Biochemist: A loop histidine, touched by both antibody chains, marks the site on our target, a DUF2288 domain-containing protein from Cyanobacteriota.

The target sequence is MSDFKAQLKEQLAEVDWKDLIPHAQRDALIIVHPQLDLIEVGCAIALDDTFLVQNWISEQLIKKPSSEELSNWNEEPEIKFKTLIVQPFVIASVIPSI

The starting Fv is VH: QVQLQESGPGLVKPSETLSLTCTVSGFPVGDRLWHWVRQAPGKGLEWLGVILPSGTTNYNTPFTSRLTISVDTSKNQFSLKLSSVTAADTAVYYCARQEQLALDHWGQGTLVTVSS VL: EIVLTQSPDFQSVTPKEKVTITCRASQSVDEYLHWYQQKPDQSPKLLIKHATTLESGIPSRFSGSGSGTDFTLTINSLEAEDAATYYCQQTYFYPDTFGQGTKLEIK

This is the structural model for those sequences.
């Protein structure tokens, strides 16, 4: 349990939108609302915690990117995301600017 | 039909702990995010914090050392404790439910006065 | 912390007029901006969620628009019961924040 969280923490990366585009194109990108802990979401998905994941979906805290979001992010060269790979998905959330 | 009701002492002495309970009816307290918001007399709304179904909390920056939000699923309640209060903590305190990121249900509010 | 600045702070309005209230965020909050109405001695009431979505039971004279940093609440034909204080709220980044409020009076 704790070892799996440590493995996910090592995978945590900061990327540009351009690095996420291929995953969006293959319908494998999940956008995690910035108020959630990306490591906790990654763990819940990997462990198939259906109650917790379904609760986040119903609260619109995790979702597929919208067409408006995709369009806006294409026009924001400075936007950054934190990201994890949770096969077959990539999960990501926007990092706030200063 | 979801209803929220704040309860607790209306008068608290300076330096003591303000303690409030929100009783939730018509919805399981473990299934959503629950917030505390306050409003000083004649002032705007101030977000205090939230508790998630996981038990994780997030507090507004000025309150991180003084605020505790907790849930009691057996009583279908969540609570607020604010330690070391001063007159600046005099306010109406609201509990609220988050639905799709917005606060769709609010309690009626309870006035807490901090006075010697 | 994301600061939300509402304009105006106060407005005295004649019934049936169109009223526009703005909320400007200090950085992008995408679509995660909500509007509340608070009448004297009452709890806030959700009007608009996600910038543009009218909450169930709210009259259609209320509408919201905007995304990113600039948001507008519009009351298309003001009614007497719309006299209240209006707040915007962002829920994109913790801490959640409210605008300072806009008070509407009838006159």
């Amino acid at each position: 349990m704790s070892d799996f969280k440590a493995q996910l923490k090592e995978q945590l990366a900061e990327v540009d939108w351009k690095d996420l585009i291929p995953h969006a194109q293959r319908d494998a990108l999940i956008i995690v609302h910035p108020q959630l802990d990306l490591i906790e979401v990654g763990c819940a998905i990997a462990l198939d915690d259906t109650f917790l994941v379904q609760n986040w979906i119903s609260e619109q805290l995790i979702k597929k990117p919208s067409s408006e979001e995709l369009s806006n992010w294409n026009e924001e060269p400075e936007i950054k995301f934190k990201t994890l790979i949770v096969q077959p998905f990539v999960i990501a959330s926007v990092i706030p600017s200063i | 039909q979801v209803q929220l009701q704040e309860s607790g002492p209306g008068l608290v002495k300076p330096s003591e702990t303000l303690s409030l309970t929100c009783t939730v009816s018509g919805f399981p307290v473990g299934d959503r995010l629950w917030h505390w918001v306050r409003q000083a007399p004649g002032k705007g709304l101030e977000w205090l914090g939230v508790i998630l179904p996981s038990g994780t909390t997030n507090y507004n920056t000025p309150f991180t050392s003084r605020l505790t939000i907790s849930v009691d699923t057996s009583k279908n309640q969540f609570s607020l404790k604010l330690s070391s209060v001063t007159a600046a903590d005099t306010a109406v305190y609201y509990c609220a439910r988050q639905e799709q990121l917005a606060l769709d249900h609010w309690g009626q509010g309870t006035l807490v006065t901090v006075s010697s | 912390e994301i600061v939300l600045t509402q304009s105006p702070d106060f407005q005295s309005v004649t019934p049936k007029e169109k009223v526009t209230i703005t909320c400007r965020a200090s950085q992008s909050v995408d679509e995660y901006l909500h509007w509340y109405q608070q009448k004297p001695d009452q709890s806030p009431k959700l009007l608009i969620k996600h910038a543009t979505t009218l909450e169930s039971g709210i009259p259609s004279r209320f509408s919201g628009s905007g995304s990113g940093t600039d948001f507008t609440l519009t009351i298309n034909s003001l009614e007497a019961e719309d006299a209240a204080t209006y707040y915007c709220q962002q829920t994109y980044f913790y801490p959640d924040t409210f605008g300072q409020g806009t008070k509407l009076e009838i006159k």

Structural biologist: Structures and outcomes here are all computed, and none of these binders has been made or assayed. HC and LC mark the antibody's heavy and light chains, numbered sequentially rather than by an antibody scheme. Unmarked residues are the target's.

Biochemist: What happens with HC proline 53 to histidine plus LC phenylalanine 93 to methionine?

Structural biologist: The proline grazes Asn55, while the phenylalanine lies against Pro34, Val94, Ile95 and Pro96. The modelled interface deteriorates, so the starting design remains the parent. The histidine meets Leu52 and Asn55 and hydrogen-bonds to Glu59, but the methionine keeps only Pro96. Lost ring packing may be responsible, though neither substitution is isolated.

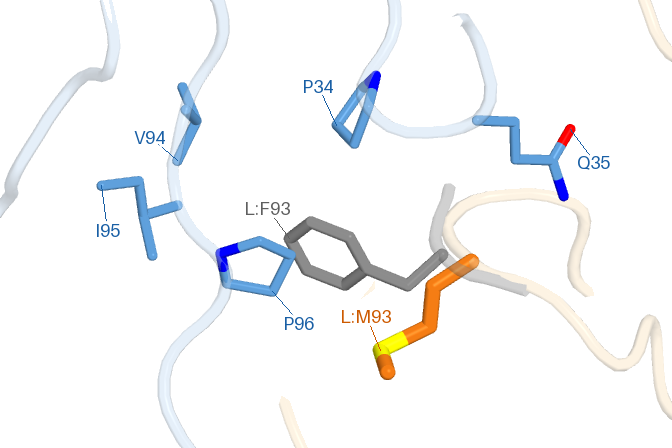
LC phenylalanine 93 to methionine near Pro34, Val94, Ile95 and Pro96, with the old side chain gray, the new orange and target residues blue. The close-ups each come from a single predicted structure, whose polar contacts are dashed; some don't hold up in repeat predictions, and the text doesn't count them.

Biochemist: And LC tyrosine 92 to phenylalanine?

Structural biologist: The tyrosine rests on His33, Pro34 and Val94. This substitution is predicted to be neutral, and the parent stays. Phenylalanine keeps those partners, suggesting that the hydroxyl is dispensable.

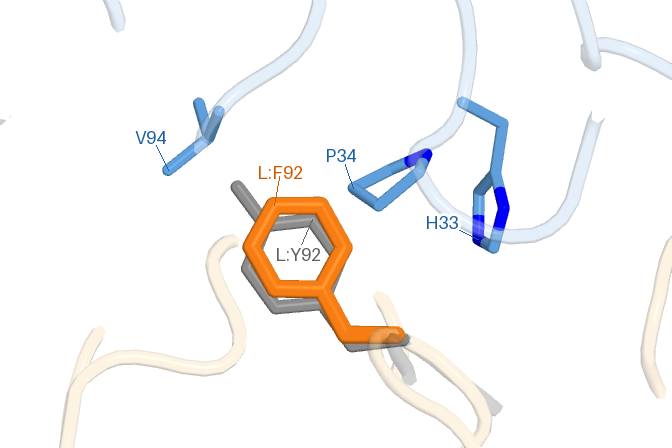
LC tyrosine 92 to phenylalanine beside His33, Pro34 and Val94.

Biochemist: What about LC phenylalanine 93 to leucine?

Structural biologist: The ring covers Pro34 and the stretch from Val94 to Pro96. Replacing it is predicted to be deleterious. Leucine retains only Pro96, so hydrophobicity alone seems insufficient for this broad patch.

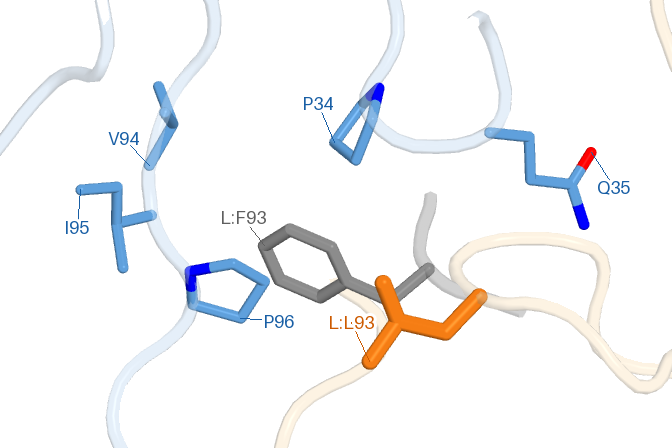
LC phenylalanine 93 to leucine near Pro34, Val94, Ile95 and Pro96.

Biochemist: How does HC leucine 52 to glutamine fare?

Structural biologist: This CDR-H2 leucine only brushes Leu36. The modelled interface improves, and the variant becomes the parent. Glutamine merely skims Gln35, and contacts elsewhere are both gained and lost, leaving the benefit unexplained.

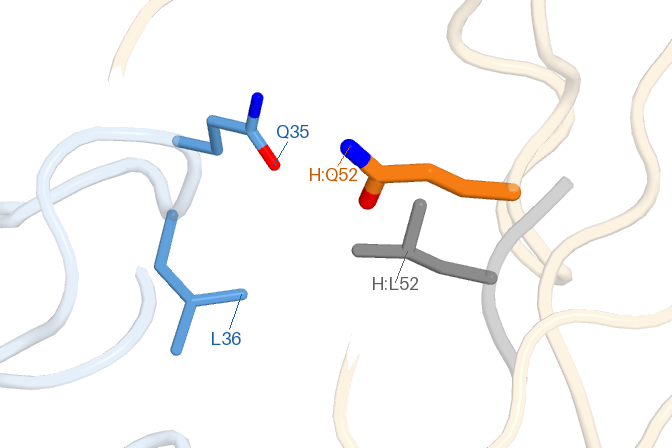
HC leucine 52 to glutamine beside Gln35 and Leu36.

Biochemist: And LC tyrosine 94 to phenylalanine?

Structural biologist: The tyrosine leans on Gln35. The prediction is neutral, so the parent stands. Phenylalanine sits there too, implying that the hydroxyl adds little.

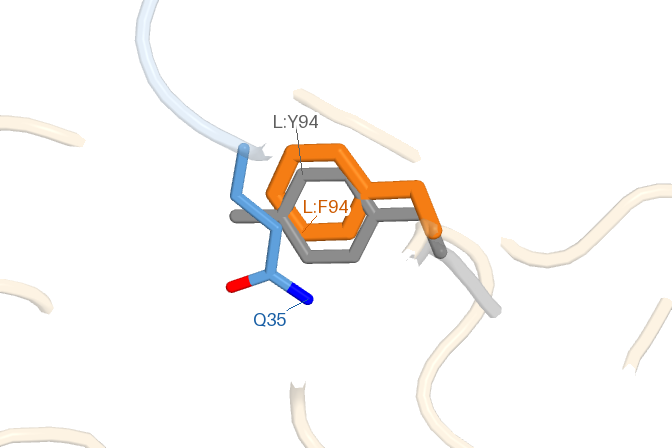
LC tyrosine 94 to phenylalanine beside Gln35.

Biochemist: What does HC glutamine 98 to alanine do?

Structural biologist: This CDR-H3 glutamine hardly reaches Glu59. Shortening it is predicted to be neutral, and the substitution is not kept. Alanine is similarly marginal, consistent with a peripheral position.

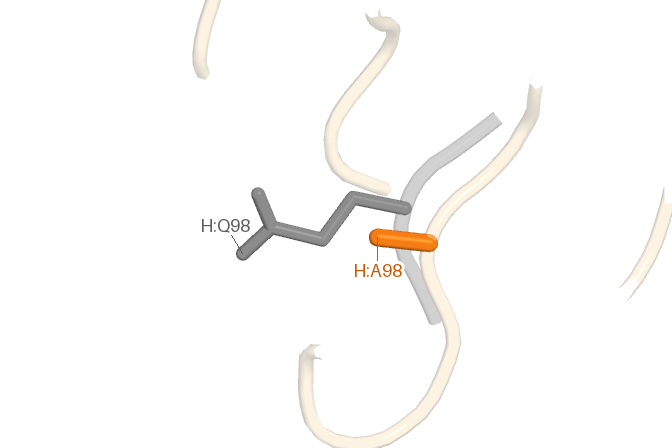
HC glutamine 98 to alanine, with no target residue close enough to draw.

Biochemist: What about LC tyrosine 92 to serine?

Structural biologist: In this parent the ring contacts Pro34 and Val94. The modelled interface deteriorates. Serine just grazes His33, Pro34 and Gln35, probably being too small to fill the space.

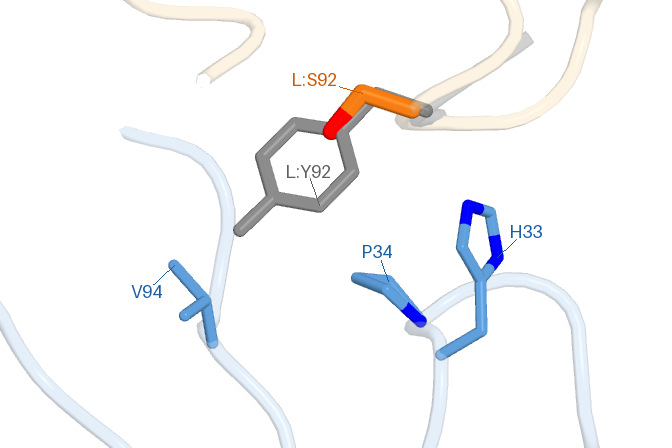
LC tyrosine 92 to serine near His33, Pro34 and Val94.

Biochemist: Suppose LC tyrosine 94 to phenylalanine accompanies LC aspartate 96 to glutamate?

Structural biologist: Both original residues engage Gln35, the tyrosine by packing and the aspartate by a hydrogen bond. The pair is predicted to be deleterious, although both interactions persist. Since the phenylalanine alone is neutral, suspicion falls on the longer glutamate, but the contacts reveal no cause.

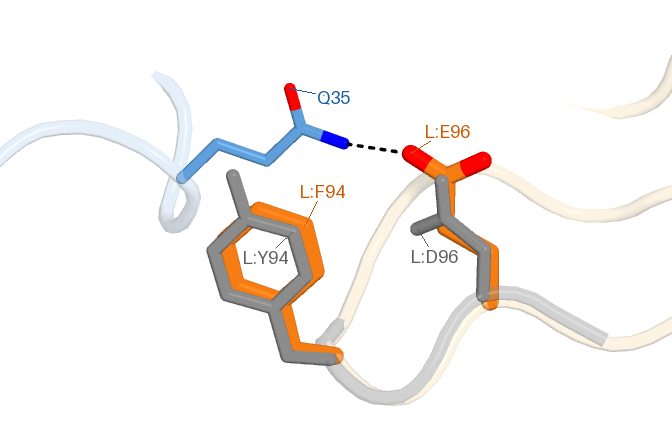
LC tyrosine 94 to phenylalanine and LC aspartate 96 to glutamate around Gln35.

Biochemist: And LC phenylalanine 93 to serine with LC tyrosine 94 to phenylalanine?

Structural biologist: The first ring spans Pro34 and Val94 through Pro96, and the second touches Gln35. The modelled interface deteriorates sharply. No reliable pose emerges, so the new contacts are unknown. Serine is the likelier cause, given that its companion is neutral alone.

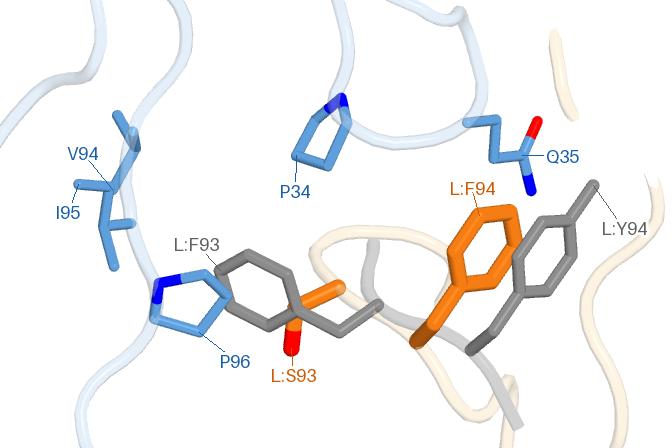
LC phenylalanine 93 to serine and LC tyrosine 94 to phenylalanine near Pro34, Gln35 and Val94 through Pro96.

Biochemist: What follows from HC leucine 101 to phenylalanine?

Structural biologist: This CDR-H3 leucine nestles against His33 and Leu61. The substitution is predicted to be deleterious. Phenylalanine keeps both partners, but HC Arg32 loses its salt bridge to Glu59, perhaps because the extra bulk shifts the antibody.

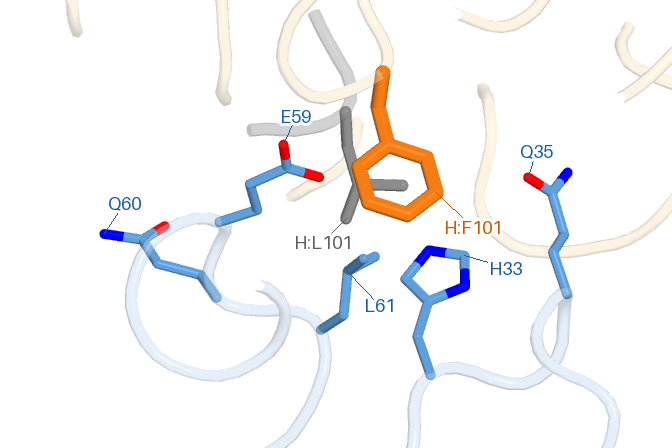
HC leucine 101 to phenylalanine among His33, Glu59 and Leu61.

Biochemist: And HC leucine 33 to phenylalanine?

Structural biologist: In the parent, this CDR-H1 leucine has no consistent partner. The modelled interface improves, making this variant the new parent. The ring reaches Leu36 and Leu61, plausibly bridging a hydrophobic gap. Nearby, HC Asp31 gains a backbone hydrogen bond to Asn55, and HC Ser54 bonds to Glu40.

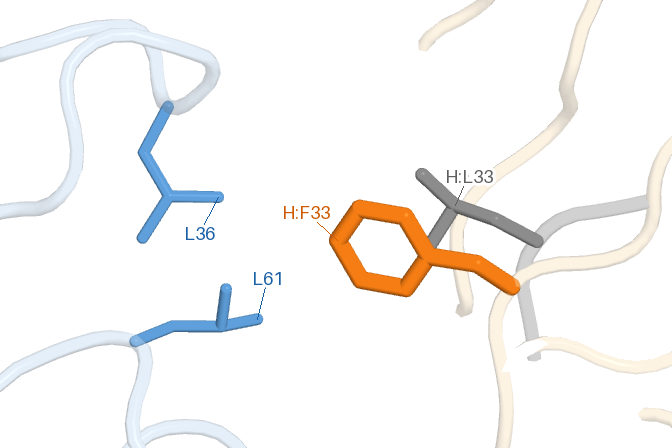
HC leucine 33 to phenylalanine beside Leu36 and Leu61.

Biochemist: How about LC tyrosine 92 to aspartate?

Structural biologist: Here the tyrosine lies on His33 and Pro34. The predicted effect is deleterious. Aspartate scarcely reaches them or Gln35, suggesting that, like serine, it cannot replace the ring's surface.

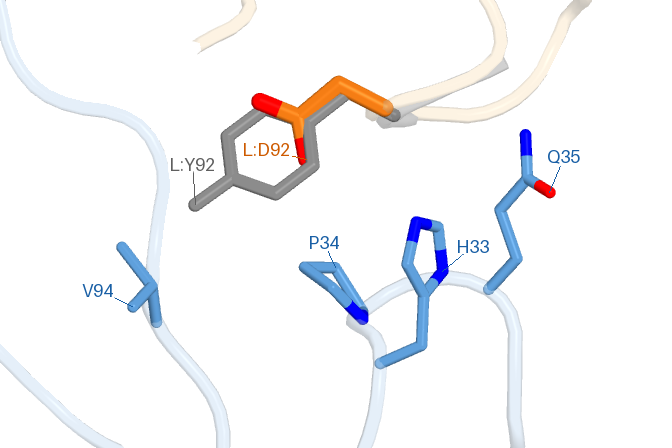
LC tyrosine 92 to aspartate near His33, Pro34, Gln35 and Val94.

Biochemist: What of LC glutamate 31 to lysine with LC tyrosine 94 to arginine?

Structural biologist: The glutamate, initially paired with Lys63, has no stable contact in this parent, and the tyrosine rests on Gln35. Together the substitutions are predicted to be beneficial, and both enter the parent. Arginine keeps the Gln35 packing and adds a hydrogen bond, while lysine sits near the like-charged Lys63. Elsewhere, HC Phe33 and HC Gln52 engage Trp56, and HC Pro53 meets Phe51. These gains may outweigh any repulsion, but neither substitution can be credited separately.

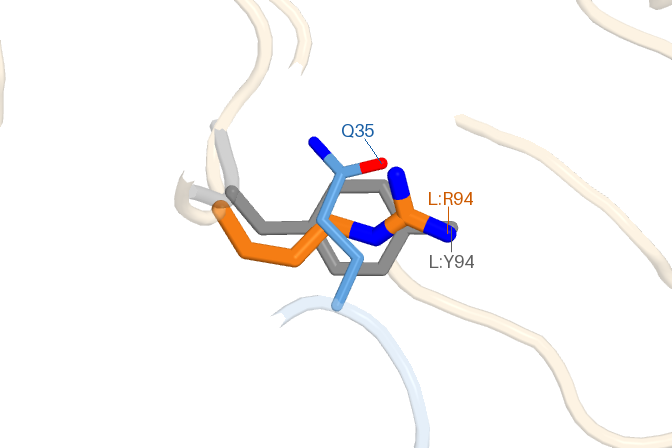
LC tyrosine 94 to arginine beside Gln35.

Biochemist: And HC serine 54 to valine?

Structural biologist: The serine hydrogen-bonds to Glu40 and touches Leu52. With valine, the modelled interface deteriorates. Leu52 packing survives, but the Glu40 bond disappears, along with neighboring contacts to Trp56 and Phe51. The hydroxyl probably helps seat CDR-H2.

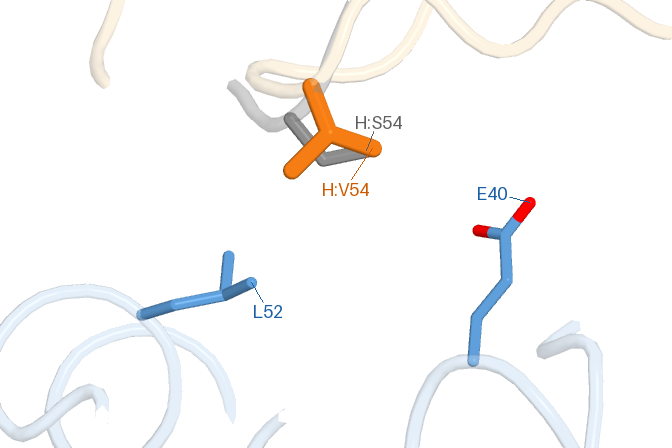
HC serine 54 to valine beside Glu40 and Leu52.

Biochemist: What does HC arginine 32 to lysine do?

Structural biologist: The arginine lies along Glu59 and forms a salt bridge with it. This variant is predicted to be neutral, leaving the parent in place. Lysine preserves the bridge without the packing, so charge appears to matter most.

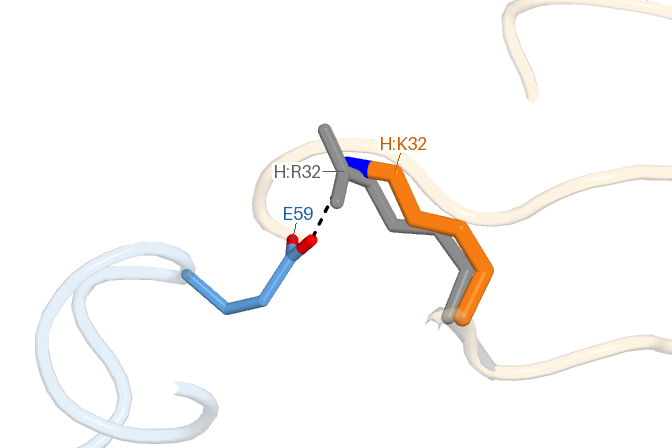
HC arginine 32 to lysine beside Glu59.

Biochemist: And HC proline 53 to tryptophan with HC glutamine 100 to tyrosine?

Structural biologist: The proline contacts Phe51. The glutamine packs against Glu59 and Gln60, hydrogen-bonds to the Ser58 backbone, and bonds to Glu59 through its own backbone. The pair is predicted to be strongly deleterious. Tryptophan covers Phe51, Leu52 and Asn55, but tyrosine retains only the Glu59 contacts. HC Asp31 also loses Asn55, and HC Phe33 loses Trp56. Crowding is plausible, though either substitution could be responsible.

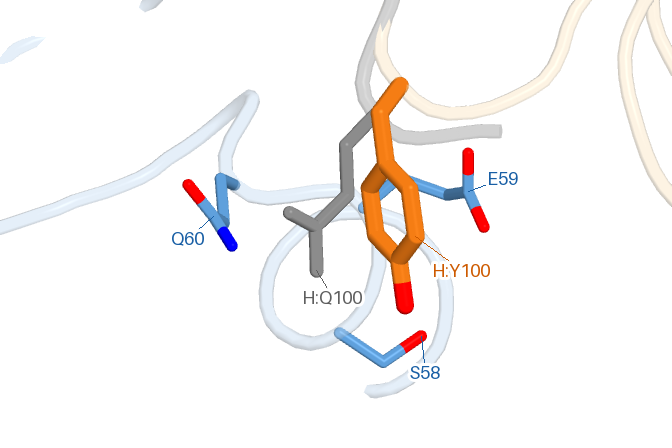
HC glutamine 100 to tyrosine near Ser58, Glu59 and Gln60.

Biochemist: Which design comes out best overall?

Structural biologist: It combines HC leucine 33 to phenylalanine, HC leucine 52 to glutamine, LC glutamate 31 to lysine and LC tyrosine 94 to arginine. Its interface is confidently modelled and predicted to be far better than the starting one.

Its sequence is VH: QVQLQESGPGLVKPSETLSLTCTVSGFPVGDRFWHWVRQAPGKGLEWLGVIQPSGTTNYNTPFTSRLTISVDTSKNQFSLKLSSVTAADTAVYYCARQEQLALDHWGQGTLVTVSS VL: EIVLTQSPDFQSVTPKEKVTITCRASQSVDKYLHWYQQKPDQSPKLLIKHATTLESGIPSRFSGSGSGTDFTLTINSLEAEDAATYYCQQTYFRPDTFGQGTKLEIK

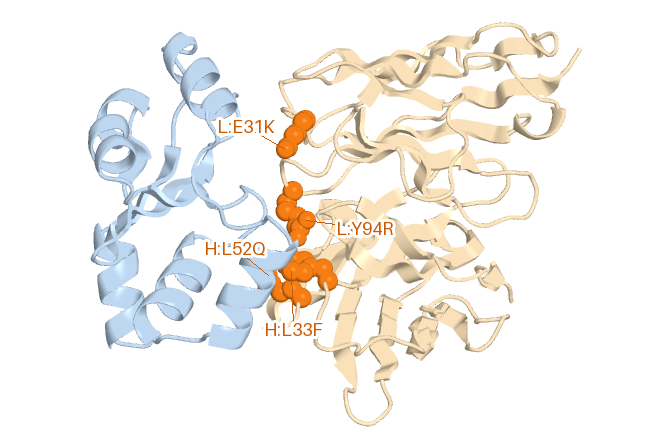
The whole final complex, with the target pale blue, the binder pale orange and side chains differing from the start as orange spheres.

Biochemist: So what does this target want from a binder?

Structural biologist: The predictions favor aromatic rings on its hydrophobic patches: phenylalanine at LC 93 over Pro34 and Val94 through Pro96, tyrosine or phenylalanine at LC 92 beside His33, and phenylalanine at HC 33 against Leu36, Trp56 and Leu61. Around these, they favor a positive charge at HC 32 for Glu59, serine at HC 54 for Glu40, glutamine at HC 52 near Trp56, and aspartate at LC 96 for Gln35. LC Arg94 also engages Gln35, with support only in combination with LC Lys31. They disfavor losing the rings at LC 92 and LC 93, replacing the HC Ser54 hydroxyl with hydrophobic bulk, enlarging HC Leu101 to phenylalanine, and placing large aromatics at HC 53 and HC 100 together.